# Mutating a nanobody against a pyrin domain-containing protein

The target is a pyrin domain-containing protein from Elopomorpha, possibly just one domain of it: MPKSVRDRIIAVLDTLSKKQLIVFKHKLSELKIIGYGLIEKEITVQITQRLVSKFTEARAIARTAEVLRAIGLQDEADSLEQGENDRK

The starting binder is a 114-residue nanobody (VHH): QVQLVESGGGLVQAEGSLRLSCLVSGDVFESAALGWYRQAPGKQREFVARIGRSGRISYADSVRGRFTISKDNSKKTLYLQMGSLQPEDTAVYYCRLNDDDVYWGQGTQVTVSS

This is the structural model for those sequences.
């Protein structure tokens, strides 16, 4: 059963350690995607909604994967982009 | 201090089943994201199955329908029930725990003979 773009992003972010999620949030701010002050206390569902609103569903997977790679989370980025949730 | 100990690996014939266990020491088990990864000789480590912090379960496409991930909070144990095993499932299987930091087990060998 295919998962939505939002569900795919939530599923990956939901697996990050607390330190990894903090680094992810800071990278979003560093890249000027979403300001850290807006997302500092948000949970993965809220952050995901902002990502999809910012990039549209068409681009949100690729852009989120770029941020994950930028902080060294290659396995998570590959999992998100390989369409394990979308094609399968 | 978090330690992960995998067990349950071994040699099994194709179409067989195995259950892997990962015993976690420490108080972080219930709040953590948990997962299984595997690495075959000469290949990069790959994702197999995960339970996220909210309880969401994900599987790699190559194992969906054949493998089942589960956990028992009272025993602090993560499980992977592997069915319909094929030679391409041969690998070292690693348990991973994500809480404040990322922790890995030492791995357990699974060998599926044809």
């Amino acid at each position: 059963m295919p998962k939505s773009v939002r569900d795919r992003i939530i599923a990956v972010l939901d697996t990050l350690s607390k330190k990894q999620l903090i680094v992810f949030k800071h990278k979003l701010s560093e890249l000027k995607i979403i300001g850290y002050g807006l997302i500092e206390k948000e949970i993965t569902v809220q952050i995901t909604q902002r990502l999809v609103s910012k990039f549209t569903e068409a681009r949100a997977i690729a852009r989120t994967a770029e941020v994950l790679r930028a902080i060294g989370l290659q396995d998570e980025a590959d999992s998100l982009e390989q369409g394990e949730n979308d094609r399968k | 201090q978090v330690q992960l100990v995998e067990s349950g690996g071994g040699l099994v014939q194709a179409e067989g089943s195995l259950r892997l266990s990962c015993l976690v020491s420490g108080d972080v088990f219930e709040s953590a994201a948990l997962g299984w990864y595997r690495q075959a000789p000469g290949k990069q480590r790959e994702f197999v199955a995960r339970i996220g912090r909210s309880g969401r379960i994900s599987y790699a496409d190559s194992v969906r329908g054949r493998f089942t991930i589960s956990k028992d909070n009272s025993k602090k144990t993560l499980y992977l029930q592997m069915g319909s095993l094929q030679p391409e499932d041969t690998a070292v299987y690693y348990c991973r725990l994500n809480d404040d930091d990322v922790y890995w087990g030492q791995g357990t060998q699974v060998t599926v003979s044809s």

Numbering runs sequentially along each chain, without an antibody numbering scheme. All structures and binding effects here are computed predictions, not laboratory measurements.

The site includes the target's helical residues Asp7, Ile10, Ala11, Val12, Asp14, Thr15, Lys18, Lys19, Asp75, Glu76 and Ser79, along with loop residues such as Pro2, Leu16, Ser17 and Gln82. Initially, the binder's CDR1 and CDR2 loops gather around target Asp14 and Thr15, while CDR3 runs along target Ser17 to Lys19.

Each trial mutates the reference, meaning the best binder so far, and is compared with it.

## Trial 1: A33K+R53K

Problem: How does the starting binder respond to A33K+R53K, in CDR1 and CDR2?

Solution: It is expected to be a much weaker binder, so the reference stays. Binder Ala33 rests against target Thr15, and binder Arg53 hydrogen-bonds to target Asp14 and Leu16. The variant cannot be placed reliably. Lysine may be too long for position 33, though either mutation could be responsible.

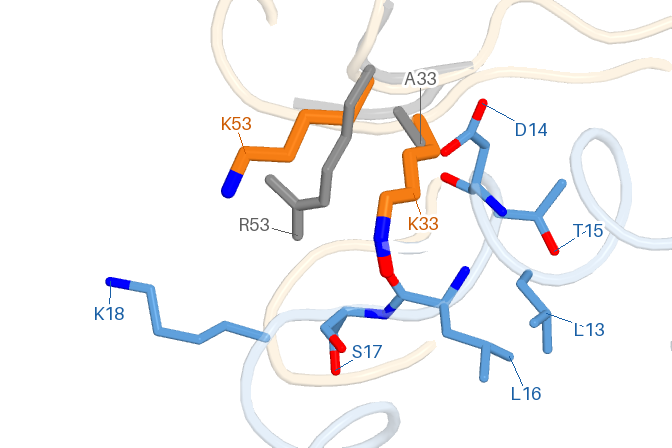
A33K+R53K near target Asp14, Thr15 and Leu16, with old side chains gray, new ones orange and target residues blue. Each close-up shows one of several predicted models, with close polar atoms joined by dashes; the text counts only contacts that most of the models share.

## Trial 2: A33V+R53L+Y59F

Problem: What does A33V+R53L+Y59F do?

Solution: A weaker binder is expected, with an uncertain position on the target, and the mutations are dropped. Valine adds bulk beside target Thr15, and leucine cannot replace arginine's side-chain hydrogen bonding. Binder Tyr59 has no consistent contact to lose.

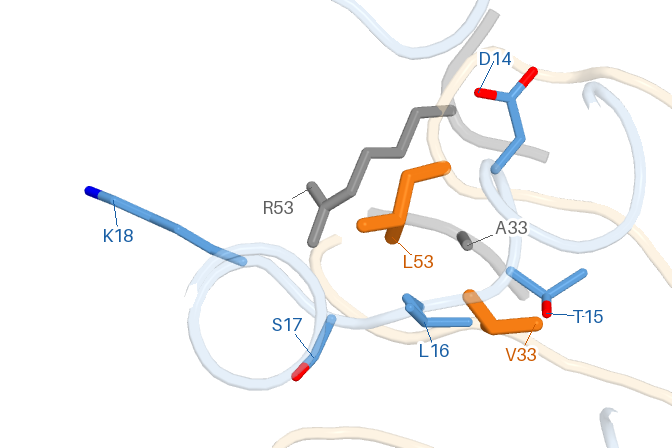
R53L and A33V beside target Asp14, Thr15 and Leu16.

## Trial 3: V28T+S54L

Problem: What follows from V28T+S54L, in CDR1 and CDR2?

Solution: This variant is expected to be a stronger binder and becomes the reference. Binder Ser54 hydrogen-bonds to target Asp14, whereas Leu54 lies against it. Position 28 makes no lasting contact either way, so the leucine's larger contact surface is the likelier cause. The gain comes despite binder Arg53 losing one hydrogen bond to target Asp14 and binder Asp100 losing its salt bridge to target Lys18.

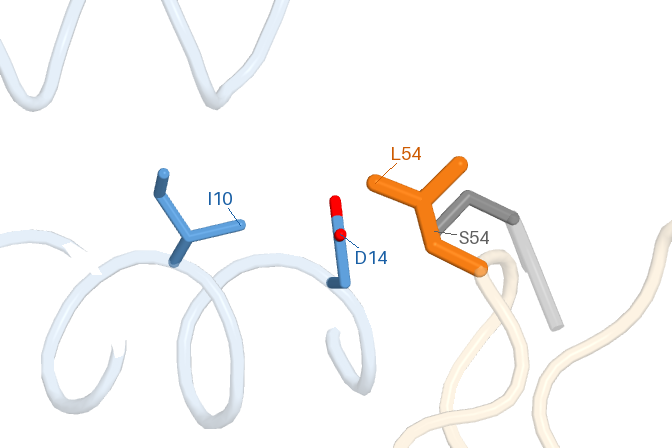
S54L with target Ile10 and Asp14.

## Trial 4: R50S+G52D

Problem: How does R50S+G52D fare in CDR2?

Solution: The variant is expected to bind much more weakly and is set aside. Binder Arg50 leans on target Thr15 and hydrogen-bonds to target Ser79, while binder Gly52 grazes target Asp14 and Thr15. No dependable arrangement emerges. Serine probably lacks the reach, and aspartate may be repelled by target Asp14.

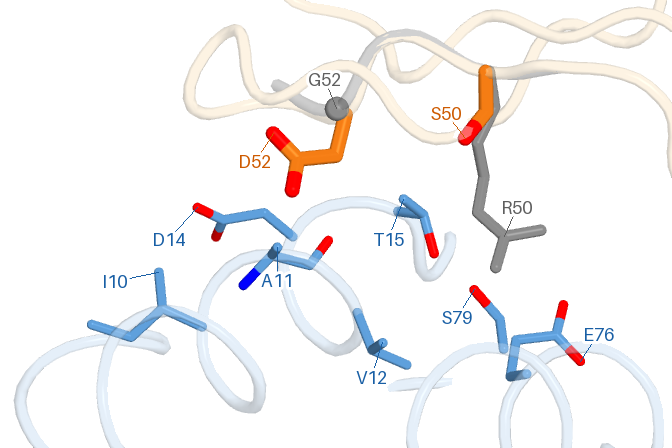
R50S+G52D laid onto the earlier pose, near target Asp14, Thr15 and Ser79.

## Trial 5: R50Y+G52E+D101Y

Problem: What is the effect of R50Y+G52E+D101Y, spanning CDR2 and CDR3?

Solution: A far weaker binder is expected, and the reference stands. Besides replacing binder Arg50 and enlarging Gly52, this removes the charge that pairs binder Asp101 with target Lys19. The complex is too uncertain to show which change matters most.

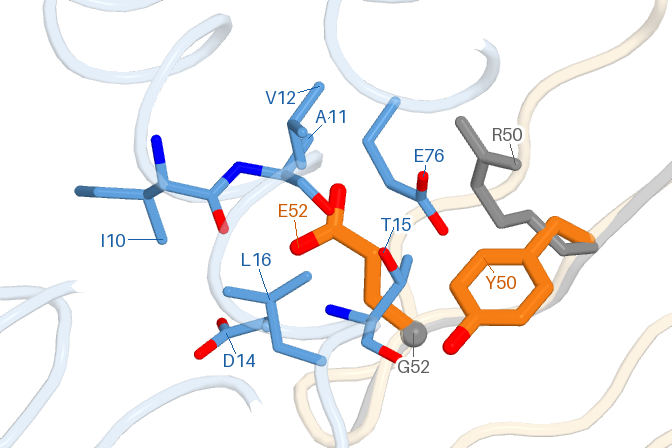
R50Y and G52E overlaid on the earlier pose, near target Asp14, Thr15 and Glu76.

## Trial 6: A33Y+D100G

Problem: Where does A33Y+D100G leave the binder?

Solution: It is expected to be much weaker, so neither mutation is kept. The binder finds no clear placement. Tyrosine may crowd target Thr15 where alanine fits, and glycine may loosen the backbone at binder position 100, which hydrogen-bonds to the backbone of target Lys19.

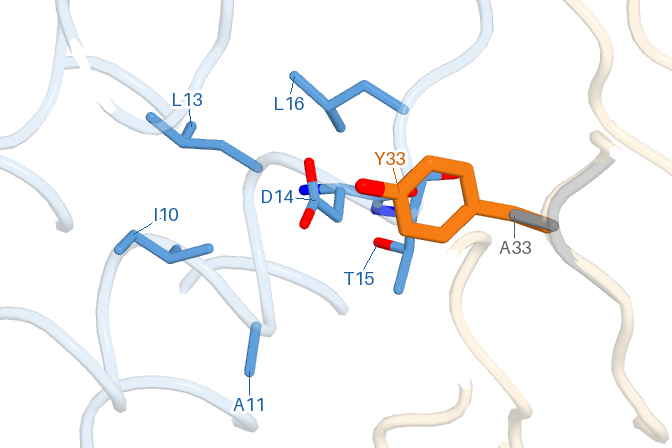
A33Y superimposed on the earlier pose, beside target Asp14, Thr15 and Leu16.

## Trial 7: R50Y+V102L

Problem: What happens with R50Y+V102L?

Solution: This is expected to be a much weaker binder and is discarded. Its placement is unreliable. Binder Val102 only brushes target Ser17 and Gln20, so suspicion falls mainly on losing binder Arg50, whose long, positive side chain suits a patch near target Ser79 and the acidic Glu76.

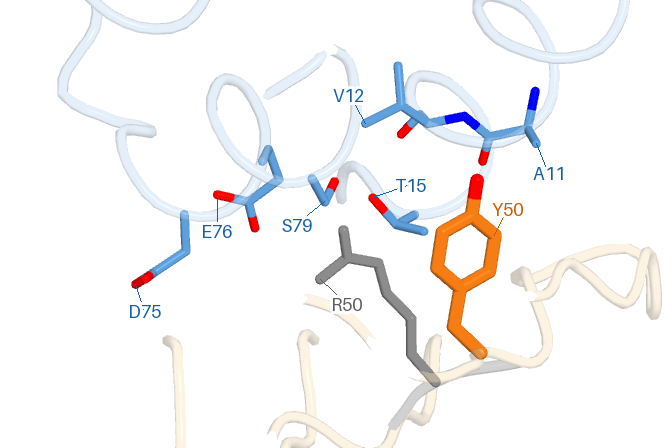
R50Y among target Thr15, Glu76 and Ser79.

## Trial 8: R50N+G52E

Problem: How does R50N+G52E compare with the reference?

Solution: Much weaker binding is expected, and nothing carries forward. Asparagine can hydrogen-bond but may be too short to reach target Ser79, while glutamate brings bulk and negative charge toward target Asp14. With no settled pose, both explanations remain inferences.

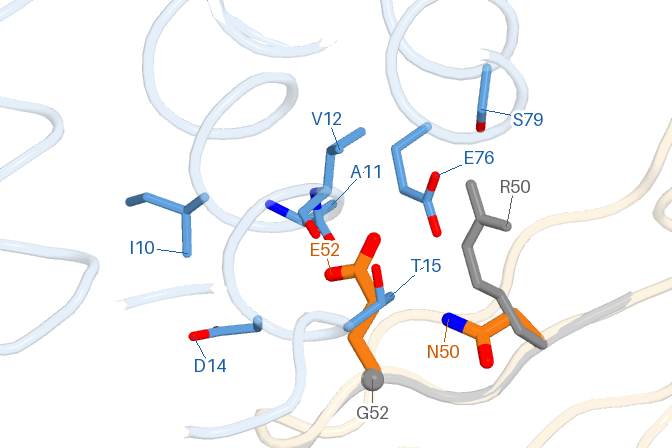
R50N+G52E placed on the earlier pose, near target Asp14, Thr15 and Ser79.

## Trial 9: G52K+L54M+R56K

Problem: What comes of G52K+L54M+R56K, all in CDR2?

Solution: The variant is expected to be a far weaker binder and is not kept. In the reference, binder Leu54 touches target Asp14, and binder Arg56 touches target Ala11 and the like-charged Lys3. The variant's contacts are unresolved. Position 52 has now fared poorly with either charge, suggesting a shortage of room.

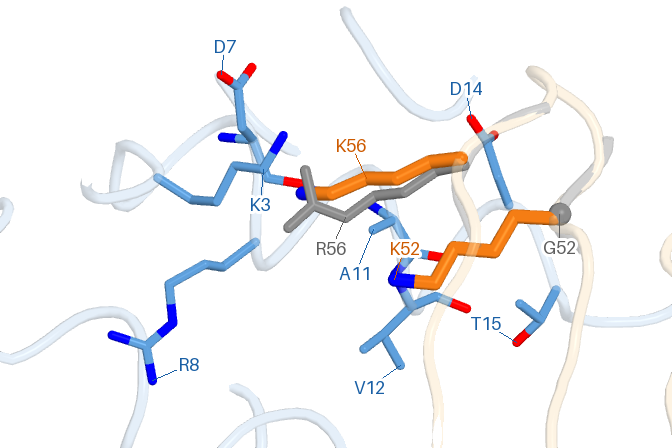
R56K and G52K laid onto the earlier pose, near target Lys3, Ala11 and Asp14.

## Trial 10: A33L+V102I

Problem: How does the binder take A33L+V102I?

Solution: It is expected to bind far more weakly, leaving the reference unchanged. No trustworthy pose results. Isoleucine is a modest change at the interface's edge, so leucine crowding target Thr15 seems the likelier cause, consistent with the other enlargements of binder Ala33.

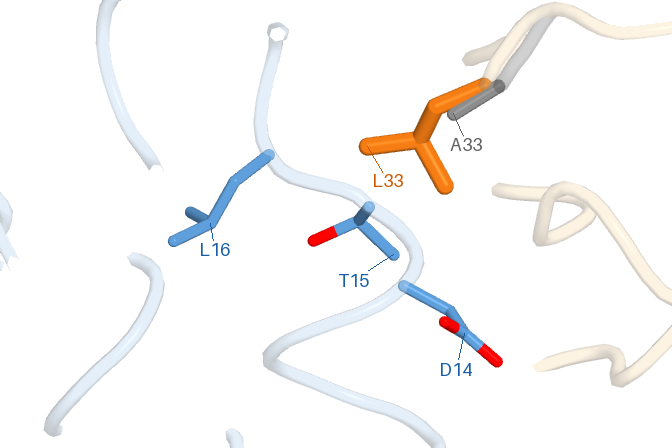
A33L overlaid on the earlier pose, beside target Asp14, Thr15 and Leu16.

## Trial 11: R50A+L54F+D100Y

Problem: What does R50A+L54F+D100Y yield?

Solution: The expectation is a weaker binder, so it is dropped. Alanine cannot supply binder Arg50's hydrogen bond to target Ser79, and rings replace the side chains near target Asp14 and Lys19. The pose is uncertain, and neither ring can be judged separately.

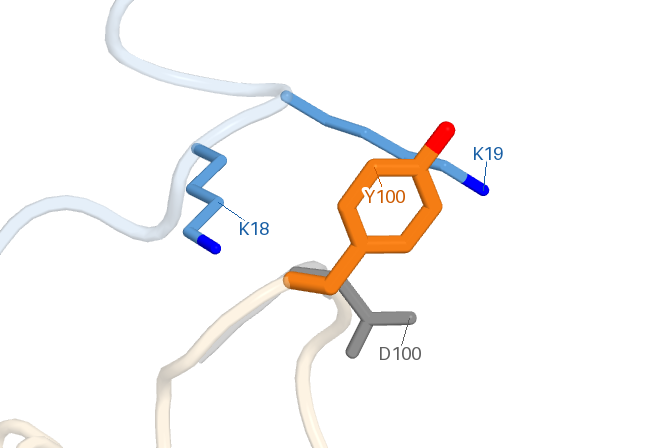
D100Y superimposed on the earlier pose, with target Lys18 and Lys19.

## Trial 12: S58M+D101G

Problem: What results from S58M+D101G, in CDR2 and CDR3?

Solution: This variant is expected to be a much weaker binder, and the reference holds. Binder Ser58 only skims target Ser79, whereas binder Asp101 forms a salt bridge with target Lys19. Removing that charge is a plausible cause, but the unresolved complex leaves methionine's role open.

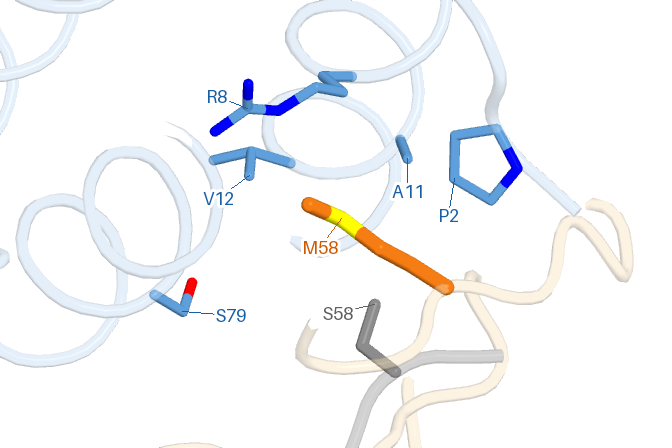
S58M near target Ala11, Val12 and Ser79.

## Trial 13: G52K+R56M

Problem: How does G52K+R56M perform?

Solution: A much weaker binder is expected, with no reliable placement, and both mutations are abandoned. Methionine removes the charge of binder Arg56 beside target Lys3, but lysine again replaces the binder glycine next to target Asp14 and Thr15. Crowding there could mask any benefit.

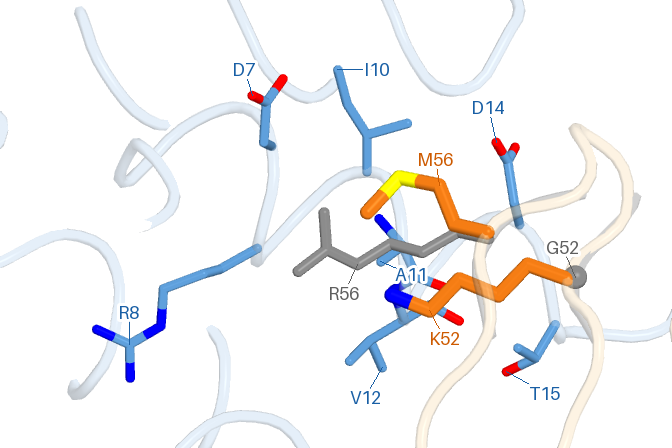
R56M and G52K placed on the earlier pose, near target Asp7, Ala11 and Asp14.

## Trial 14: S58I+Y59E

Problem: What do the neighboring CDR2 mutations S58I+Y59E do?

Solution: They are expected to give a stronger binder, which becomes the reference. Where binder Ser58 skims target Ser79, Ile58 settles against target Ala11 and Val12, a nonpolar patch suited to its hydrocarbon side chain. Binder Glu59 lightly touches target Gln82. Salt bridges also form from binder Arg56 to target Asp7 and binder Asp100 to target Lys18, so the gain may have several sources.

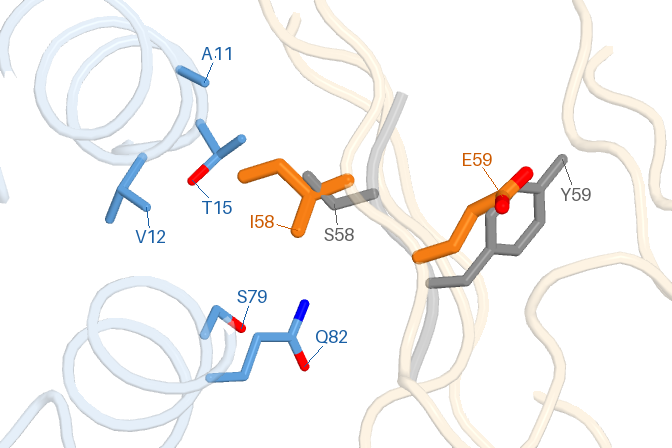
S58I+Y59E with target Ala11, Val12, Ser79 and Gln82.

## Trial 15: L54N+I57P

Problem: How does L54N+I57P affect this reference?

Solution: It is expected to make a weaker binder and is not adopted. Binder Asn54 trades leucine's packing against target Asp14 for a hydrogen bond. Proline, which has no backbone NH, loses binder Ile57's backbone hydrogen bond to target Lys3. A new contact between binder Arg50 and target Glu76 apparently fails to compensate.

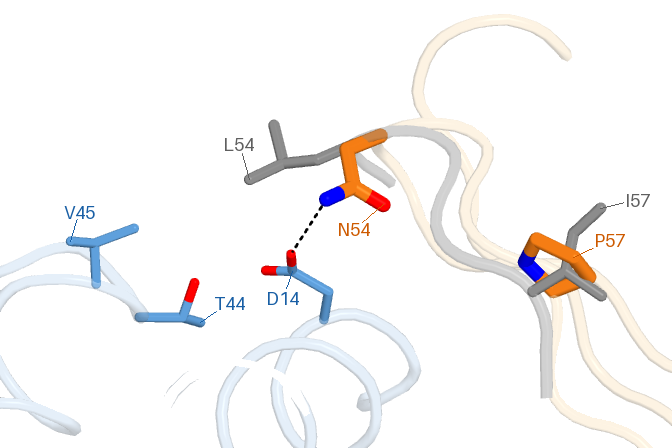
L54N+I57P with target Asp14, Thr44 and Val45.

## Trial 16: A32S+R56F+D100Y

Problem: What happens when A32S+R56F+D100Y alters all three CDRs?

Solution: The variant is expected to be a stronger binder and takes over as the reference. Binder Phe56 gives up arginine's salt bridges to target Asp7 and Asp14 and lies across target Pro2, Asp7 and Ala11. Binder Tyr100 exchanges its predecessor's salt bridge to target Lys18 for packing along Lys18 and Lys19, keeping the backbone hydrogen bond. Lysine's hydrocarbon stem can suit an aromatic ring.

Binder Arg53 gains a hydrogen bond to the backbone of target Asp14, while position 32 stays out of regular contact. The rings probably help, though neither is tested alone.

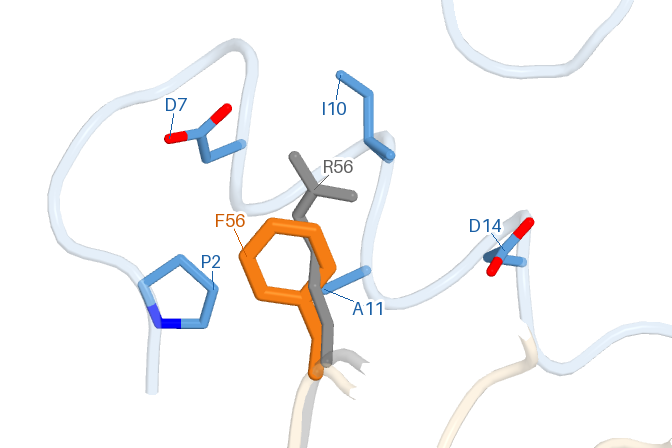
R56F among target Pro2, Asp7, Ala11 and Asp14.

## Trial 17: L54S+F56Y

Problem: What is the outcome of L54S+F56Y in CDR2?

Solution: A weaker binder is expected, so the reference remains. Binder Ser54 hydrogen-bonds to target Asp14 but loses leucine's packing. Binder Tyr56 touches target Ile10 and Ala11, no longer Pro2 and Asp7. The result fits a preference for nonpolar side chains at these positions.

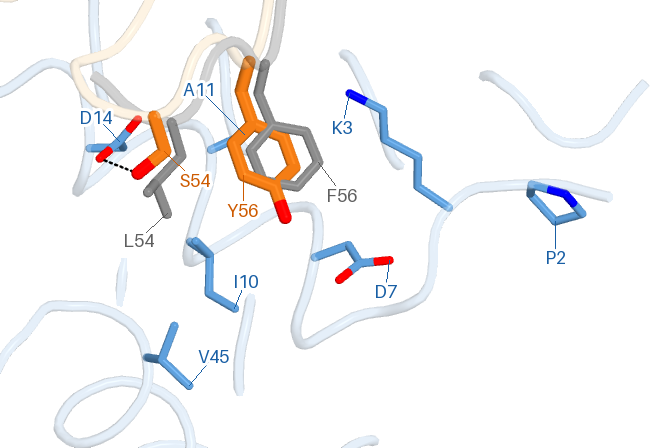
F56Y and L54S near target Pro2, Ile10, Ala11 and Asp14.

## Trial 18: I58V+R96K+D101N

Problem: How does I58V+R96K+D101N turn out?

Solution: It is expected to be a much weaker binder and is not retained. Binder Val58 only grazes target Ala11, Ser79 and Asn85, losing isoleucine's fit against Ala11 and Val12. Neutral Asn101 loses the salt bridge to target Lys19, while Lys96 preserves the one to target Glu76, which points toward binder positions 58 and 101.

Binder Phe56 also leaves target Pro2, and binder Glu59 and Asp61 lose contacts with target Gln82. A new backbone hydrogen bond from binder Ile57 to target Arg87 seems insufficient to offset this.

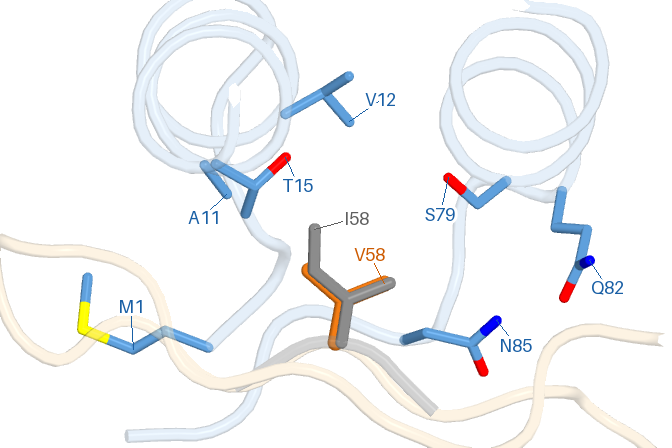
I58V near target Ala11, Val12, Ser79 and Asn85.

## The resulting design

The best design comes from trial 16 and carries V28T+A32S+S54L+R56F+S58I+Y59E+D100Y. It is expected to be a much stronger binder than the start, with moderate confidence in its predicted interface.

Its sequence is: QVQLVESGGGLVQAEGSLRLSCLVSGDTFESSALGWYRQAPGKQREFVARIGRLGFIIEADSVRGRFTISKDNSKKTLYLQMGSLQPEDTAVYYCRLNDYDVYWGQGTQVTVSS

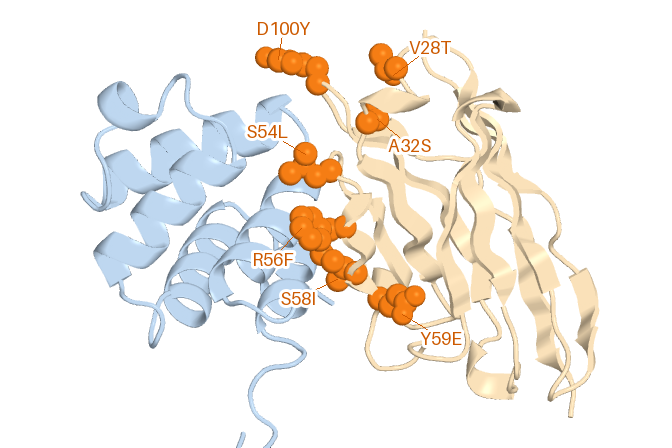
The whole final complex, with the target pale blue, the binder pale orange and side chains that differ from the start as orange spheres.

## What this target wants from a binder

The predictions favor nonpolar CDR2 side chains along the target's first helix: leucine at binder position 54 against target Asp14, phenylalanine at 56 over target Pro2, Asp7 and Ala11, and isoleucine at 58 against target Ala11 and Val12. In CDR3, they favor tyrosine at 100 along target Lys18 and Lys19.

They also favor keeping the polar anchors. Binder Arg50 reaches target Ser79, Arg53 holds the backbone of target Asp14 and Leu16, a positive charge at 96 meets target Glu76, and Asp101 pairs with target Lys19. Binder residues 98 to 100 hydrogen-bond to the backbone of target Thr15, Lys18 and Lys19. At the rim, binder Phe47 contacts target Asp75, and binder Glu59 and Asp61 contact target Gln82.

The predictions argue against enlarging binder Ala33 or Gly52 near target Thr15, replacing binder Arg50, neutralizing binder Asp101, or putting a small polar residue at binder position 54. Every trial combines mutations, so these preferences are inferred from patterns rather than isolated effects.